The target was protein DltD from Bacillaceae.

Target sequence: MIDIISESAESQLVHHYCLLTQNNRYDLSIAFSSHFYGKSMVTSIQSSKMALLCLEDIHSEHYWAPKLGIADEDISEIQTFFSMVLQSKHICEL

Starting minibinder: SSLAERLVERLLERLRERGVVTVEEAKAVLQEFIAENPEAFEEAAPEKFGGGELSPERRRAKLQMFILFMKLPAGNYLEEREEELAAAQ

Structure prediction before any mutation:
């Protein structure tokens, strides 16, 4: 029998981005929550995959690029995008 | 420095002068800057493409990236205010 140790609920703003690189199009969604261990949940709509990323993680492209289905030639442009949107939880609300 | 960089500097000045501490206040200041400088946004988008004709989709993407660039200093400013309040407790 499964026991529930804790339960909570929240409302969160999810930002959907349609990104164009020189080579490809990516549909990414970004949401922040305290339940994401201080990170943002980045979801690729096209691949139905996600990664938890904070600003420090943008340099770990070996982790997030294959996980999000991002082609090698697009890593630099997507990394620049992440460096902008992961700086502050307020970016989604501004 | 570019026009966009000068706008960022003026945005930060205005945020500090007005004592902005909420997202709603910061958003209002951003909207003021967008309304005050429509030509700067259009210039930045065509300059990034090298003067070639842009599809409507590409133009909108460049403008959205430019607006995101303007949101960065406002977001960082609000984070600093929140950290200052937390440290005061």

Every structure and outcome here was computed, and none was confirmed by experiment.

The first design swapped N76→L in binder helix 4, where the asparagine only grazed target Q87. The new sequence was predicted to bind more tightly and became the baseline. Leucine also just grazed Q87, and binder L72 lost touch with target M84, so the contacts did not explain the gain.

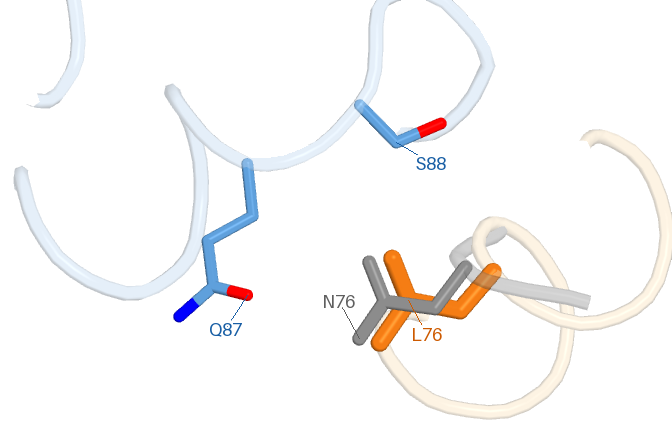
N76→L near target Q87 and S88, with the old side chain gray, the new one orange and target residues blue. Here and below, any dashes link polar atoms that lie close in one sampled model; the text follows the consensus of the predictions, so the two can differ.

The next design combined V23→S in helix 2 with F69→Y and L72→M in helix 4. V23 had rested against target H90 and E93, F69 against M84, and L72 against Q87 and I91. It performed better in the prediction, and all three swaps were kept. S23 hydrogen-bonded to target H90 and E93, Y69 stayed on M84, and M72 lay against M84 and Q87. A small hydroxyl plausibly suited those polar neighbors, though no swap could be credited alone.

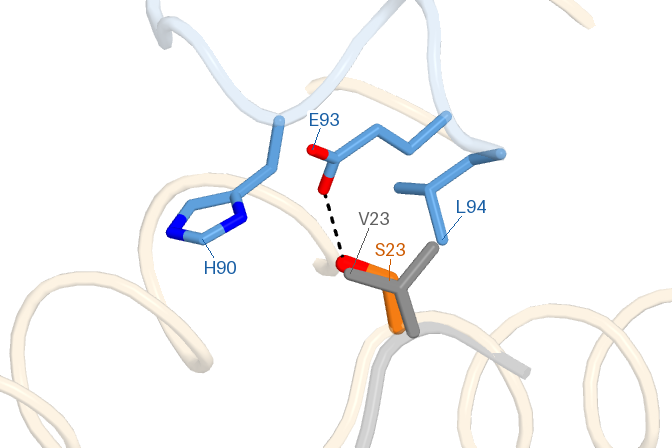
V23→S with target H90, E93 and L94.

Then came L68→G, K71→E, E79→R and E82→H, all in helix 4. L68 had touched target F81 and M84, K71 had hydrogen-bonded to the L94 backbone, E79 to S88, and E82 to H90 while also forming a salt bridge with K89. The computed outcome was strongly negative for binding. No reliable pose emerged, perhaps because a hydrophobic anchor vanished while several charges changed.

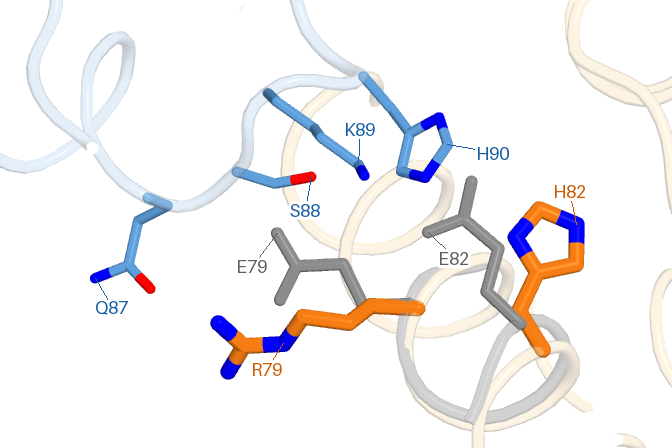
E79→R and E82→H laid onto the earlier pose, with target Q87, S88, K89 and H90.

Another design carried K27→W, G75→Y and E79→L. K27, in helix 2, had leaned on target L94, while the G75 backbone and E79 both hydrogen-bonded to S88 in a target loop. This binder was expected to bind far less avidly. Its placement was uncertain, but added bulk and a lost carboxylate could both have disturbed the fit around S88.

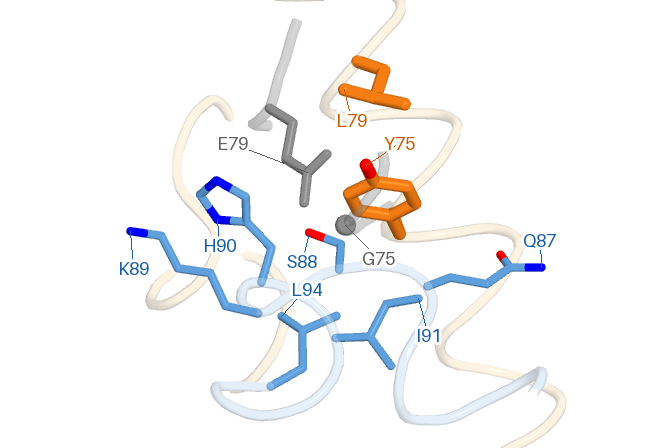
G75→Y and E79→L amid target Q87, S88, K89, H90, I91 and L94.

The swaps F49→L, R58→M and Y69→D followed. F49, in helix 3, and Y69 had flanked target M84, and R58 in helix 4 had touched L20 on a target strand. The variant was predicted to show much weaker binding. It had no dependable pose; trading the rings around a greasy methionine for leucine and a charge was one possible cause.

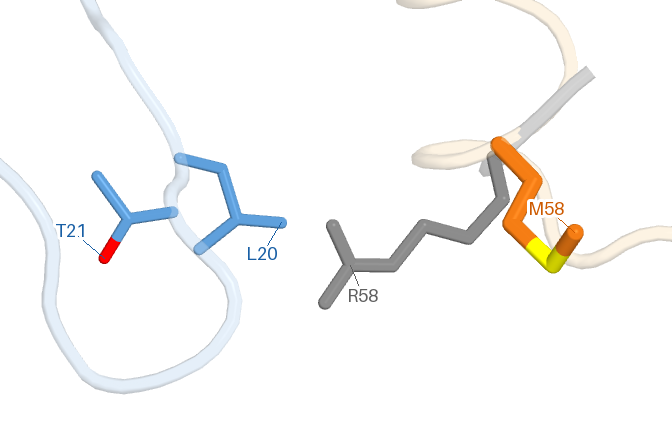
R58→M laid onto the earlier pose, near target L20 and T21.

E82→D alone shortened the acid that had paired with target K89 and H90. This sequence was modelled as binding far more loosely. The complex could not be placed with confidence, leaving it unclear whether the shorter reach was responsible.

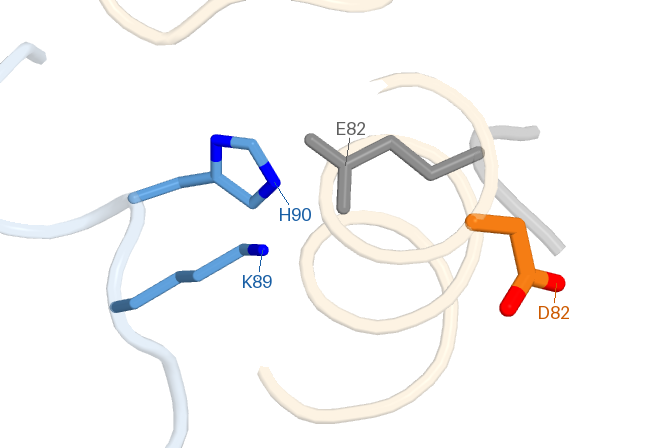
E82→D laid onto the earlier pose, near target K89 and H90.

S23→F replaced the serine that had hydrogen-bonded to target H90 and E93. The variant performed far worse than the baseline in the prediction. The ring lay against target E93 and L94 without those bonds. Binder G75 also lost its bond to target S88, and binder E82 its salt bridge to K89, suggesting that the bulk had shifted the neighboring interface.

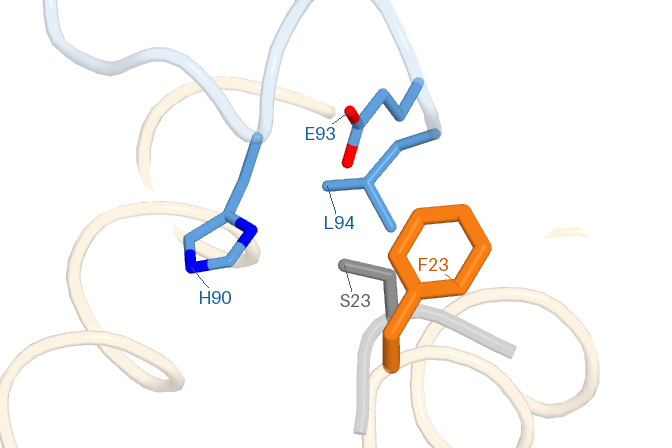
S23→F with target H90, E93 and L94.

Next were F49→H, L78→Q and E79→P. F49 had touched target M84, L78 in helix 4 had rested on H90, and E79 had bonded to S88. The computed effect on binding was sharply negative. No trustworthy pose was found. Two nonpolar contacts had turned polar, and proline, lacking a backbone NH, may have distorted helix 4.

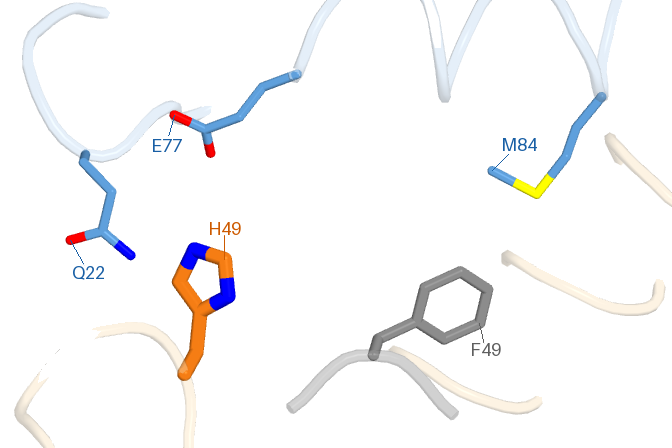
F49→H laid onto the earlier pose, near target Q22, E77 and M84.

S23→I, K27→Y and A40→E came together. S23 had bonded to target H90 and E93, K27 had touched L94, and A40 in helix 3 had no lasting partner. With these swaps, the binder was expected to bind much less avidly. I23 still touched target H90 and E93, Y27 met L94, E40 stayed free, and binder M72 gained target I91. As with phenylalanine, the lost hydrogen bonds at position 23 were a likely cost, though not isolated here.

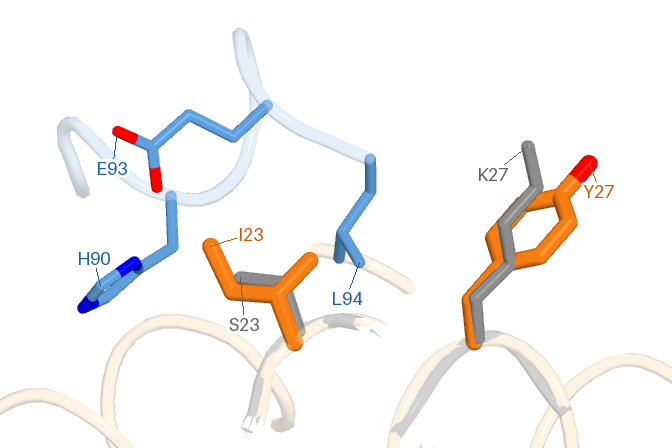
S23→I and K27→Y with target H90, E93 and L94.

Helix 4 then received R58→I, M72→I, L78→M and E82→D. The old residues had contacted target L20, M84 and Q87, H90, and K89 and H90, respectively. Binding was predicted to be far weaker than the baseline's. Without a credible pose, the loss could not be assigned, although E82→D alone had done similar damage on this baseline.

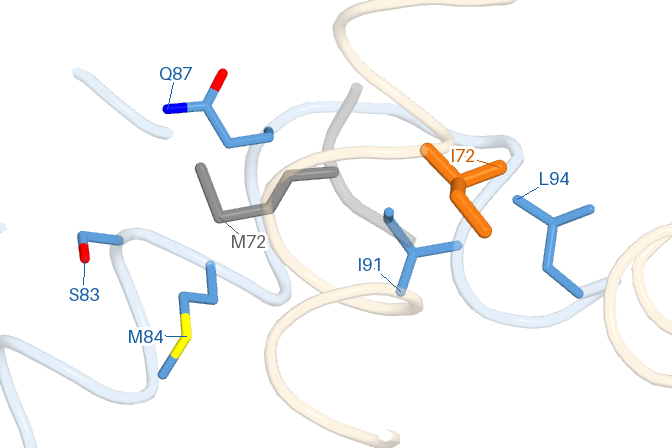
M72→I laid onto the earlier pose, near target S83, M84, Q87, I91 and L94.

G75→F put a ring on the glycine whose backbone had bonded to target S88. The sequence was modelled as binding much more loosely, with no settled pose. Glycine probably let helix 4 approach the target loop closely, leaving no room for phenylalanine or the earlier tyrosine.

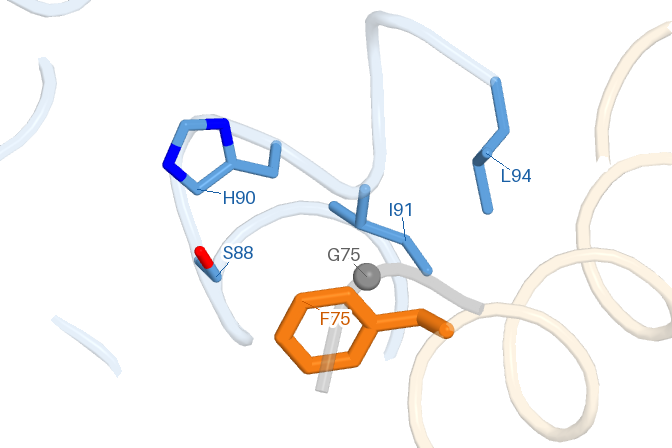
G75→F among target S88, H90, I91 and L94.

L68→F enlarged the leucine that had nestled against target F81 and M84. Its predicted performance fell far below the baseline's, and its position on the target was unresolved. This hydrophobic patch apparently required the right shape as well as a nonpolar side chain.

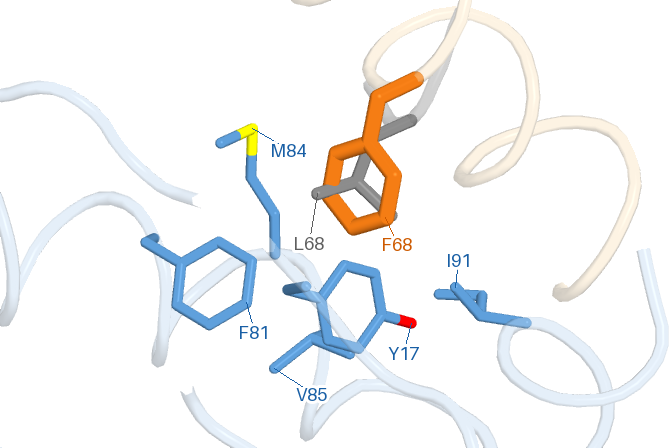
L68→F among target Y17, F81, M84, V85 and I91.

E79→D shortened the acid that had touched and hydrogen-bonded to target S88. The computed outcome was positive for binding, and this became the baseline. Aspartate bonded to both S88 and H90 of the target, probably because the shorter arm positioned its carboxylate better between them.

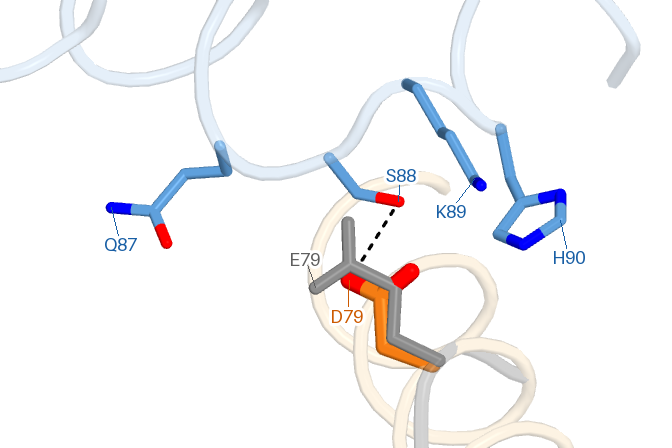
E79→D with target Q87, S88, K89 and H90.

E82→D was then tried on this baseline, where the glutamate still engaged target K89 and H90. The binder was expected to bind far less avidly. Again no reliable pose appeared, so shortening position 79 had not by itself made this swap tolerable.

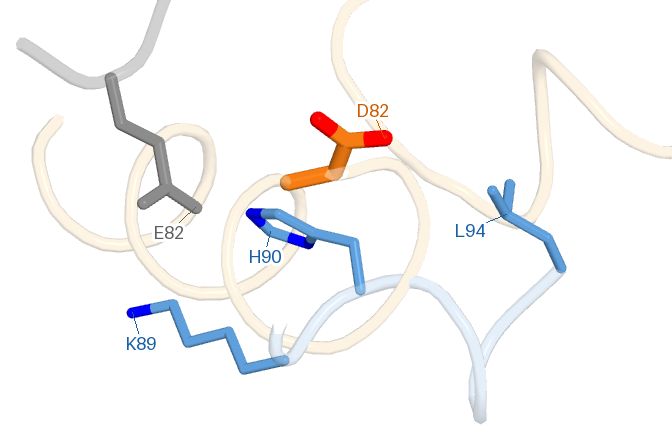
E82→D laid onto the earlier pose, near target K89, H90 and L94.

The following design combined F49→W, L68→I, K71→Q and D79→E. F49 had touched target M84, and L68 had met F81, M84 and V85. K71 had lain against I91 and L94, bonding to the latter's backbone, while D79 bonded to S88 and H90. Predicted binding was much weaker. W49 only brushed target M84, I68 traded V85 for Y17, Q71 merely touched L94, and E79 skimmed Q87, S88 and H90. The lost hydrogen bonds likely contributed.

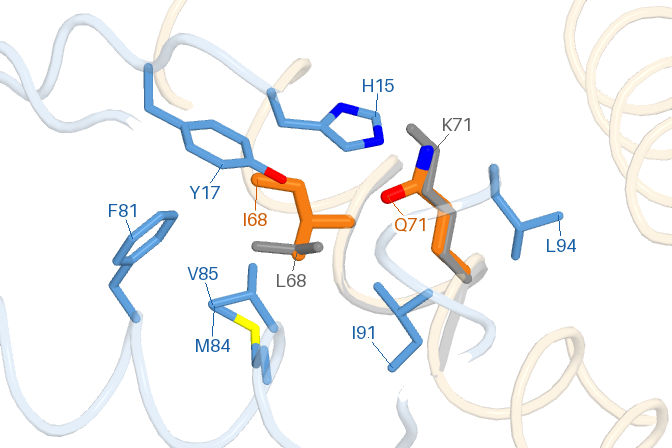
L68→I and K71→Q with target H15, Y17, F81, M84, V85, I91 and L94.

E42→A and P46→I in helix 3 were joined by P73→K and E82→D in helix 4. Only E82 had held steady contacts, with target K89 and H90. The sequence was predicted to bind more tightly, and all four swaps were kept. D82 retained the H90 bond without the salt bridge, and the other three still had no steady partner. Binder L76 settled against target Q87, while binder K71 left I91. The contacts did not explain the gain; removing prolines may have adjusted the helices enough to accommodate D82.

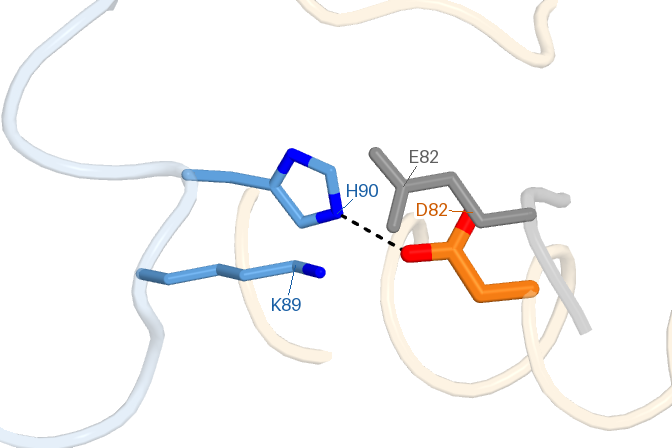
E82→D with target K89 and H90.

R60→K changed a helix 4 residue with no persistent target contact. The variant performed on par with the baseline in the prediction and was not kept. Lysine likewise had no partner, as might be expected of a conservative swap outside the interface.

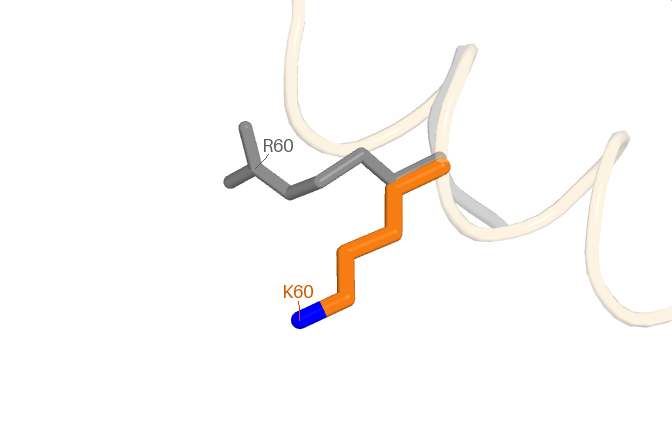
R60→K, with no target residue close enough to be drawn.

The best design overall carried V23→S, E42→A, P46→I, F69→Y, L72→M, P73→K, N76→L, E79→D and E82→D. It was predicted to bind far better than the start, with a confidently modelled interface.

Final sequence: SSLAERLVERLLERLRERGVVTSEEAKAVLQEFIAENPEAFAEAAIEKFGGGELSPERRRAKLQMFILYMKMKAGLYLDERDEELAAAQ

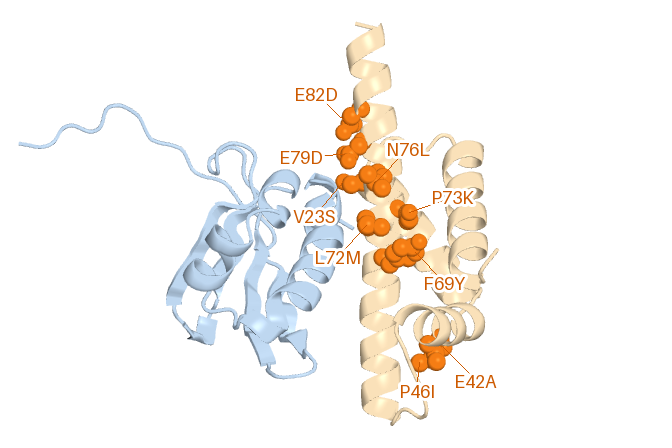
The whole final complex, with the target pale blue, the binder pale orange and side chains that differ from the start as orange spheres.

The predictions favored a binder that used helix 4 to cover the target's hydrophobic patch: leucine at 68 against F81, M84 and V85, tyrosine at 69 against M84, and methionine at 72 against M84, Q87 and I91. Binder L76 and L78 rested on target Q87 and H90, while binder K27 and K71 flanked target L94, with K71 bonding to its backbone. Several of these preferences rested only on combined swaps.

Around target S88, H90 and E93, the predictions favored small residues able to hydrogen-bond: glycine at binder position 75, aspartate at 79 and serine at 23. Position 82 suited an acid facing target H90, but aspartate was favored there only alongside E42→A, P46→I and P73→K. The clearest things to avoid were aromatic bulk at 23, 68 or 75, and shortening E82 on its own.